The target is the Activator of Hsp90 ATPase-like protein from Alphaproteobacteria.

Target sequence: MINPSSNYAHSVTGLFDVPAEAAFSFMADPVALGQWSLGCMNTQPVNQTGIHSGHSLFDGAQGFFEIDTDSNRLIVDYRLGSLEHMVPRVSARVVPAEICGLGQQQCYVTLTAWRSSDMDDTRWHRLCAAHEAEIYLIKSQCEATYSKV

Starting binder: SKKPKRPFSAQDRLDREAFVADVEQLYREYEAANKAAGGSKKGKAKALQDFIDARKKKFIEVLELVQ

Computed backbone of the complex, before any changes:
């Protein structure tokens, strides 16, 4: 079986020292995203639409995104693109670590991306590298935010 | 102007792996600085900001951005 296009996906997982609900809330925060995402920096709301804008360090271009969540399953889906056409190609899944025998103050966070058909190899591999770096940025910032209380 | 993307080479793969390793090291330095700050809120905030700033610089150094 062969996937003929956009058949390449990448996932990275971190173990966070915060409860799963805290990590879910952090991943769902579109302003916090602008501090950890290298592909969508300095995010700002676009009026009252629920859409946010940011700019990519990859090419300097302005991009737009919208966040869809499932709080029961702790899933955060990111639709990205232009105001007219956003596609769901990044997702975060949070899993409480106690199901793996760890404590309730820990969770796993998995960041997944799917390669769109217009990404050449260089752009795709840069995105994968960015996510590998971003999981450390997310972890550090998420834990720092939770610890302030 | 935007140029066509070149193929991803074996050297590009090595550069990607080196970038990820560098960020892992920056994170370990952050962990140490955060722990050394103890109960100092300002020290912990500085450690985090230094890590955030260092990763941006490293990312820019590795990526081919149009100048």
């Amino acid at each position: 079986m062969i996937n003929p296009s956009s058949n390449y996906a990448h996932s990275v997982t971190g173990l966070f020292d915060v409860p799963a609900e805290a990590a879910f809330s952090f991943m769902a925060d579109p302003v916090a995203l602008g501090q950890w995402s290298l592909g969508c920096m300095n995010t700002q709301p676009v009026n009252q639409t629920g859409i946010h804008s940011g700019h990519s360090l990859f090419d300097g271009a302005q991009g737009f995104f919208e966040i869809d969540t499932d709080s029961n399953r702790l899933i955060v889906d990111y639709r990205l693109g232009s105001l007219e056409h956003m596609v769901p190609r990044v997702s975060a899944r949070v899993v409480p670590a106690e199901i793996c025998g760890l404590g309730q103050q820990q969770c796993y966070v998995t960041l997944t991306a799917w390669r769109s058909s217009d990404m050449d190899d260089t752009r795709w591999h840069r995105l994968c590298a960015a996510h590998e770096a971003e999981i450390y940025l997310i972890k550090s910032q998420c834990e720092a935010t939770y610890s302030k209380v | 102007s935007k140029k066509p993307k070149r193929p991803f080479s074996a050297q590009d793969r090595l550069d990607r792996e080196a970038f990820v390793a560098d960020v892992e090291q920056l994170y370990r330095e952050y962990e140490a600085a955060n722990k050394a700050a103890g109960g100092s809120k300002k020290g912990k905030a500085k450690a985090l900001q230094d890590f955030i700033d260092a990763r941006k610089k490293k990312f820019i150094e590795v990526l081919e951005l149009v100048q």

All structures and binding outcomes here are computed predictions; none is measured in the laboratory.

## Step 1: Glu24 and Tyr27

The predicted verdict on tryptophan in place of the binder's Glu24 and alanine in place of Tyr27 is far worse binding. In the parent, the best design so far, both residues rest against target Tyr136, and Tyr27 also meets target Lys139. The variant cannot be reliably positioned. The lost ring or the added bulk could be responsible, and neither mutation is kept.

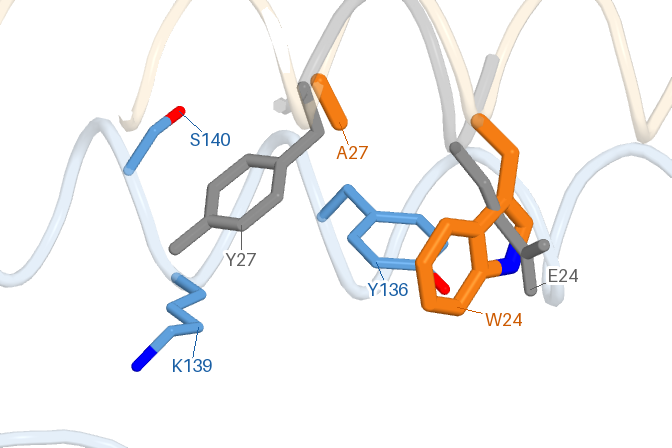
Trp24 and Ala27 overlaid on the parent's pose near target Tyr136, Lys139 and Ser140, with old side chains gray, new ones orange and target residues blue. The close-ups each come from a single predicted structure, whose polar contacts are dashed; the text counts only contacts that most of the models share.

## Step 2: Lys5 and Phe8

When the parent receives histidine in place of Lys5 and serine in place of Phe8, predicted binding declines sharply. Both sit in a loop, Lys5 against target Asp120 and Phe8 against target Asp121 and His125. No dependable arrangement emerges without them, which suggests that the loop helps anchor the binder. Both mutations are dropped.

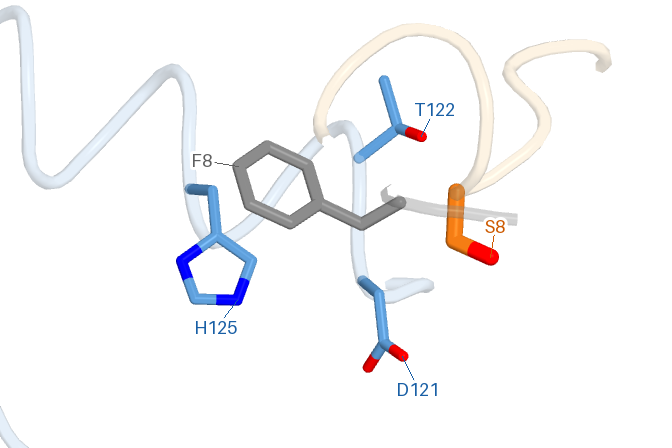
Serine in place of Phe8, overlaid on the parent's pose near target Asp121, Thr122 and His125.

## Step 3: Phe8 and Tyr27

With arginine in place of Phe8 and leucine in place of Tyr27, the complex is predicted to form far less readily. The binder loses the rings that meet target His125 and Tyr136, and its placement becomes uncertain. At least one ring probably matters, but the pairing hides which. The parent stands.

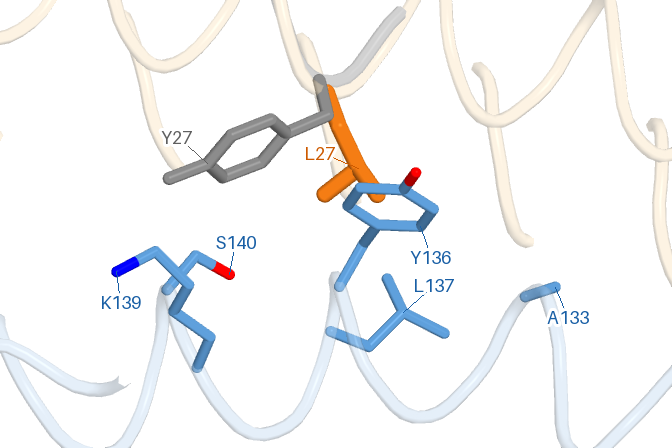
Leucine in place of Tyr27, overlaid on the parent's pose near target Tyr136, Leu137 and Lys139.

## Step 4: Arg13 and Glu24

Given methionine in place of Arg13 and lysine in place of Glu24, both in the binder's first helix, modelled binding appears enhanced. Arg13 has no lasting partner, whereas Met13 grazes target His125. Lys24 lies against target Tyr136 as the glutamate does, and binder Val66 gains contact with target Arg126. These modest changes do not show which mutation helps, and both are carried forward.

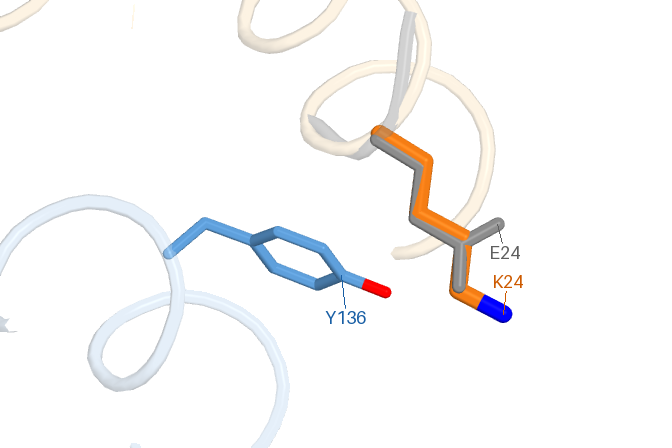
Lysine in place of Glu24, beside target Tyr136.

## Step 5: Phe51 and Phe59

With leucine in place of Phe51 and isoleucine in place of Phe59, predicted binding weakens greatly. From the parent's second helix, Phe51 covers target Tyr136, Leu137 and Ser140, while Phe59 meets target Leu38, Leu57 and Phe58. The variant finds no convincing fit and is discarded. Both replacements are hydrophobic, so size or ring shape probably matters at one or both sites.

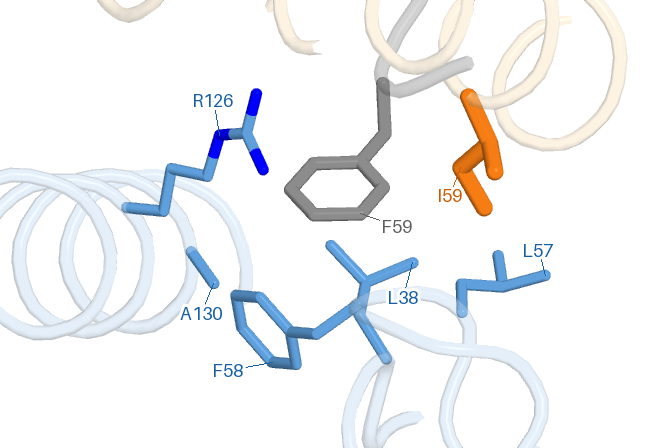
Isoleucine in place of Phe59, overlaid on the parent's pose near target Leu38, Leu57 and Phe58.

## Step 6: Phe51

What arginine in place of Phe51 produces is weaker predicted binding. The binder sits differently, and the arginine forms no lasting contact to replace those with target Tyr136, Leu137 and Ser140. A charged group seems ill suited to this largely nonpolar patch, and Phe51 stays.

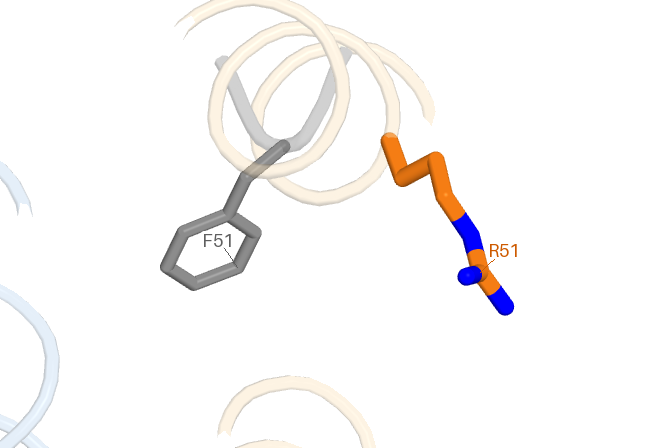
Arginine in place of Phe51, with the parent overlaid on the new pose and no target residue close enough to show.

## Step 7: Gln67

For leucine in place of the binder's terminal Gln67, the computed verdict is worse binding. Glutamine only brushes target Arg126, and leucine does the same to target Thr122 and Arg126. Meanwhile, binder Arg55 loses a hydrogen bond to the backbone of target Trp36, and binder Val66 no longer rests on Arg126. The cost may therefore be indirect. The mutation is dropped.

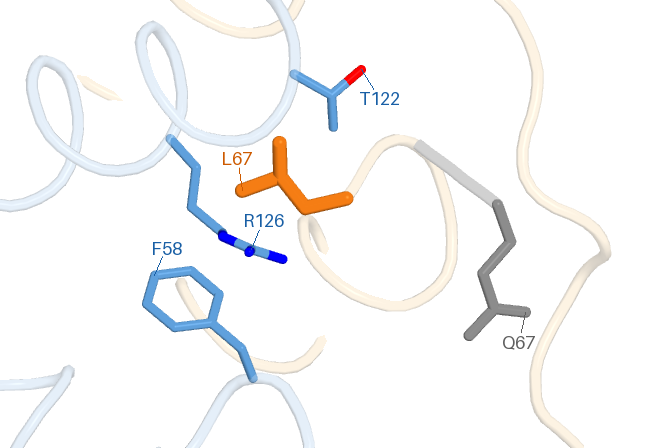
Leucine in place of Gln67 near target Phe58, Thr122 and Arg126, with the parent overlaid on the new pose.

## Step 8: Arg16

When leucine is introduced in place of Arg16 in the parent's first helix, predicted binding improves greatly. On the target, the arginine hydrogen-bonds to His125, touches Ala129 and forms a salt bridge with Glu132. Leucine instead nestles against His125, Arg126 and Ala129. Binder Phe59 also gains target Ala130, although binder Arg55 loses its bond to the backbone of target Trp36.

Polar pairs must pay for shedding water, so a compact nonpolar contact may be worth more here. This variant becomes the parent.

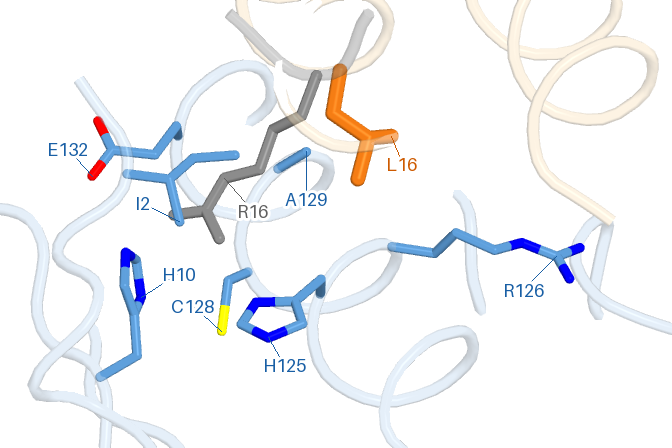
Leucine in place of Arg16, near target His125, Arg126, Ala129 and Glu132.

## Step 9: Arg55

With valine in place of Arg55 in the binder's second helix, the complex is expected to form more readily. Arginine hydrogen-bonds to the backbone of target Gln35 and touches target Leu38 and Leu137; valine keeps only Leu137. However, binder Val23, Ile52 and Ile60 gain contacts with target Tyr136, Gln141 and Leu57 respectively, while binder Val66 loses its packing against target Arg126. The smaller side chain may let both helices settle closer. Val55 is carried forward.

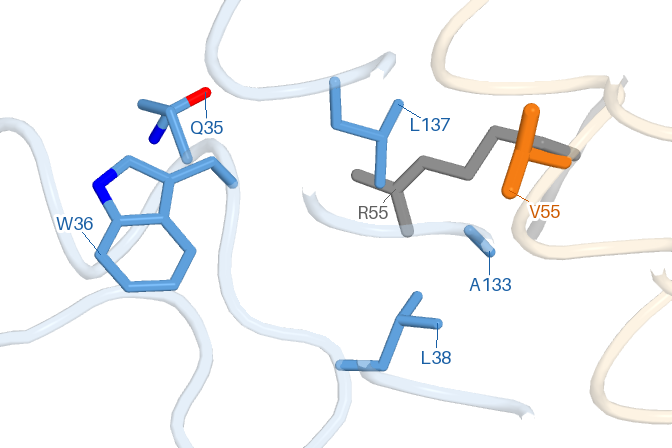
Valine in place of Arg55, near target Gln35, Leu38 and Leu137.

## Step 10: Ile52

In the presence of phenylalanine in place of Ile52, modelled binding appears essentially unaffected. This second-helix position retains target Leu137 and Gln141 and now reaches target Gln35 and Trp36. The wider contact brings no evident advantage, and Ile52 stays.

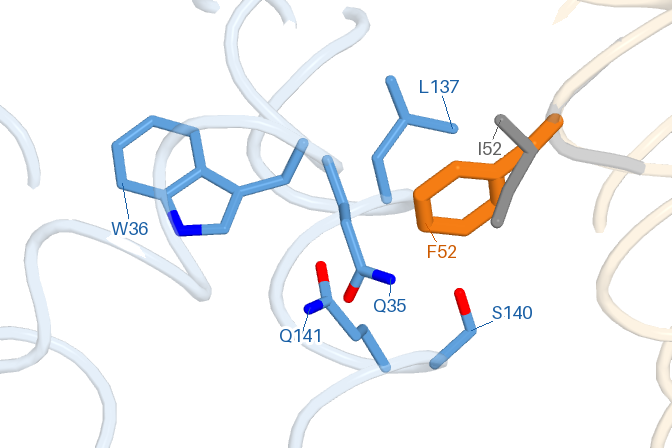
Phenylalanine in place of Ile52, near target Gln35, Trp36, Leu137 and Gln141.

## Step 11: Lys24

With methionine in place of the binder's Lys24, predicted binding holds steady. Either side chain leans on target Tyr136, suggesting that the positive charge is dispensable. The parent keeps lysine.

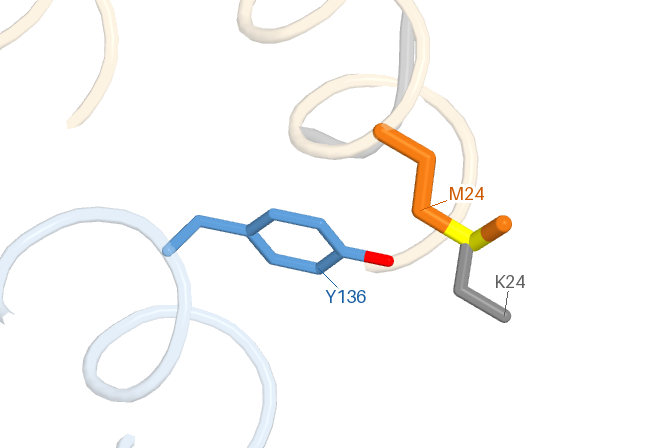
Methionine in place of Lys24, beside target Tyr136.

## Step 12: Leu63

Threonine in place of Leu63, in the binder's second helix, leaves predicted binding about the same. Leucine touches target Phe58 and Arg126, and its backbone hydrogen-bonds to the latter. Threonine keeps only the packing against Arg126, which binder Val66 now shares, perhaps in compensation. The mutation is not retained.

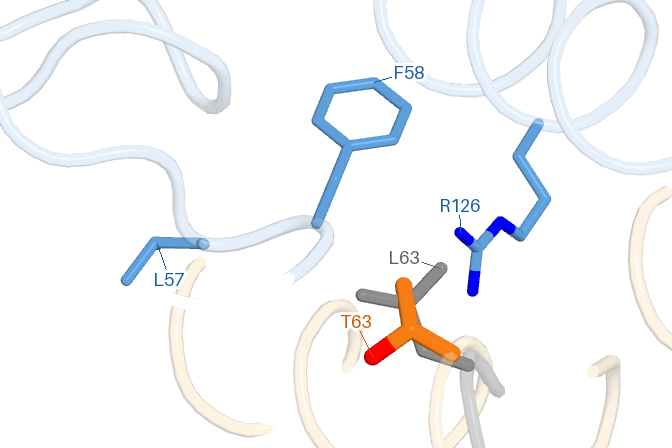
Threonine in place of Leu63, near target Leu57, Phe58 and Arg126.

## Step 13: Lys46

The predicted verdict on glutamate in place of the binder's Lys46 is steady binding. Neither residue engages the target consistently from this part of the second helix, which probably explains why charge reversal matters little. Lys46 remains.

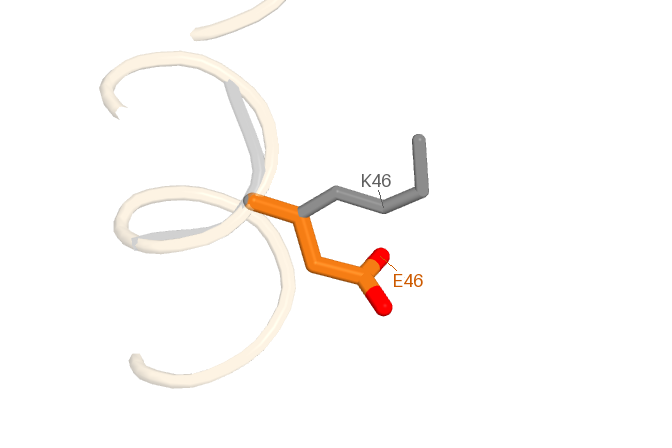
Glutamate in place of Lys46, with no target residue close enough to show.

## Step 14: Lys24

When alanine is introduced in place of the parent's Lys24, computed binding holds level. Even a methyl group reaches target Tyr136, so this contact apparently needs little of lysine's length. The parent is unchanged.

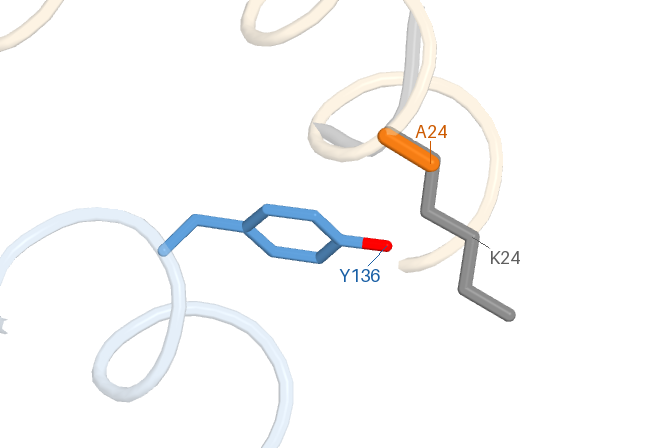
Alanine in place of Lys24, beside target Tyr136.

## Step 15: Lys24

With serine in place of the binder's Lys24, the complex is predicted to form about as readily. Serine preserves the contact with target Tyr136 and adds a hydrogen bond to it, which may merely replace one to water. Lysine stays.

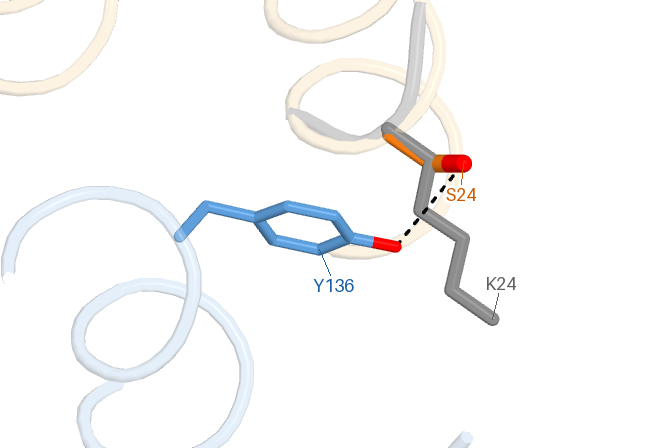
Serine in place of Lys24, beside target Tyr136.

## Step 16: Asp22

Given lysine in place of Asp22 in the binder's first helix, modelled binding appears unaffected. Neither side chain has a regular partner on the target, so the charge here seems unimportant. The mutation is set aside.

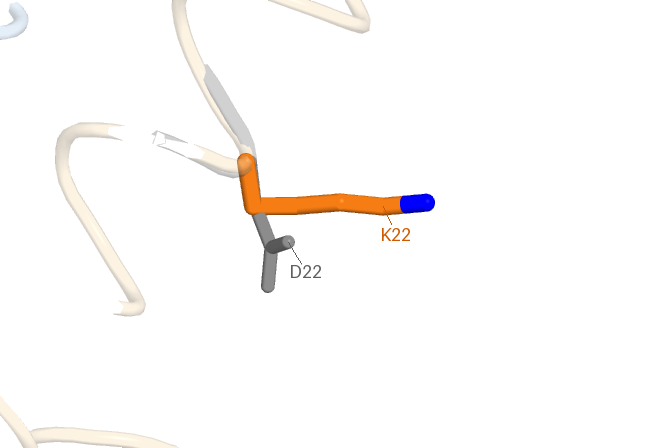
Lysine in place of Asp22, with no target residue close enough to show.

## Step 17: Leu63

With aspartate in place of the binder's Leu63, predicted binding hardly changes. Aspartate gives up target Phe58 but forms a salt bridge with target Arg126, which binder Phe59 now also touches. The backbone hydrogen bonds from binder positions 63 and 66 to Arg126 disappear. Gains and losses plausibly cancel, and Leu63 is kept.

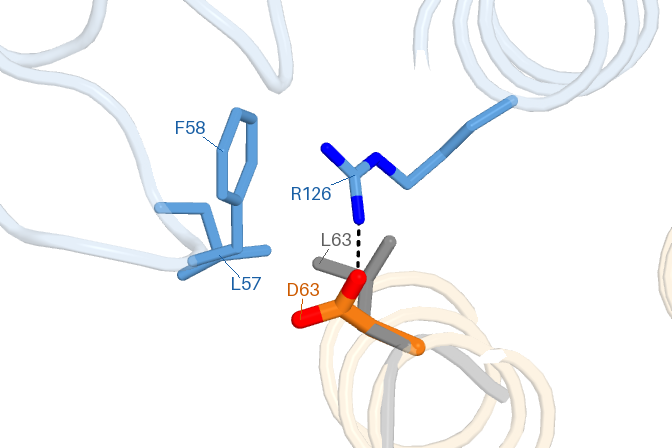
Aspartate in place of Leu63, near target Leu57, Phe58 and Arg126.

## Step 18: Leu26

Phenylalanine in place of the binder's Leu26 produces essentially unaltered predicted binding. Like leucine, the ring makes no sustained contact from this first-helix position, so its extra surface presumably goes unused. The parent stands.

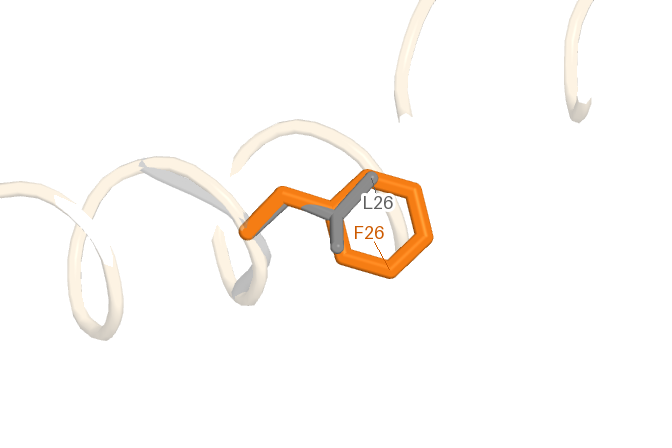
Phenylalanine in place of Leu26, with no target residue close enough to show.

## What the predictions favor

The best design comes from step 9 and carries Met13, Leu16, Lys24 and Val55. It is predicted to bind far better than the starting binder, with a confidently modelled interface.

Final binder: SKKPKRPFSAQDMLDLEAFVADVKQLYREYEAANKAAGGSKKGKAKALQDFIDAVKKKFIEVLELVQ

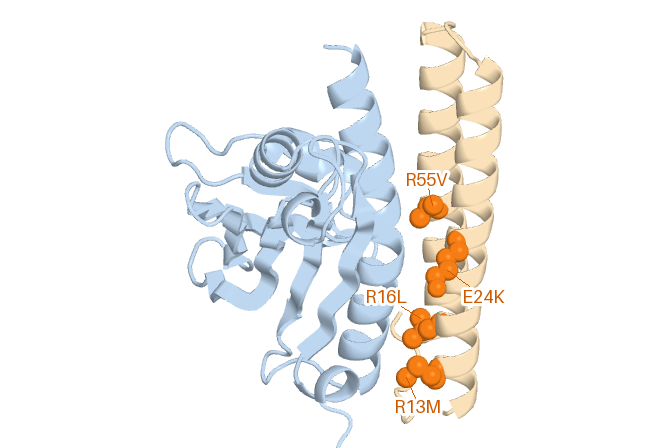
The final complex, with the target pale blue, the binder pale orange and the side chains changed from the start as orange spheres.

The predictions favor a largely nonpolar binder face laid along the target helix from Asp121 to Ala144 and onto the target's loop residues Leu38, Leu57 and Phe58. The binder's aromatic Phe8, Tyr27, Phe51 and Phe59 are best preserved, although only Phe51 is tested alone. Compact hydrophobic side chains are preferred to arginine at binder positions 16 and 55, especially leucine at 16, even at the cost of hydrogen bonds.

Elsewhere on the binder, position 24 accepts lysine, methionine, alanine or serine, position 52 isoleucine or phenylalanine, and position 63 leucine, threonine or aspartate. The mutations at 22, 26 and 46, which lack steady target contacts, make little predicted difference. The changes to avoid are arginine at 51, leucine at 67 and the paired mutations that strip aromatic rings from the interface.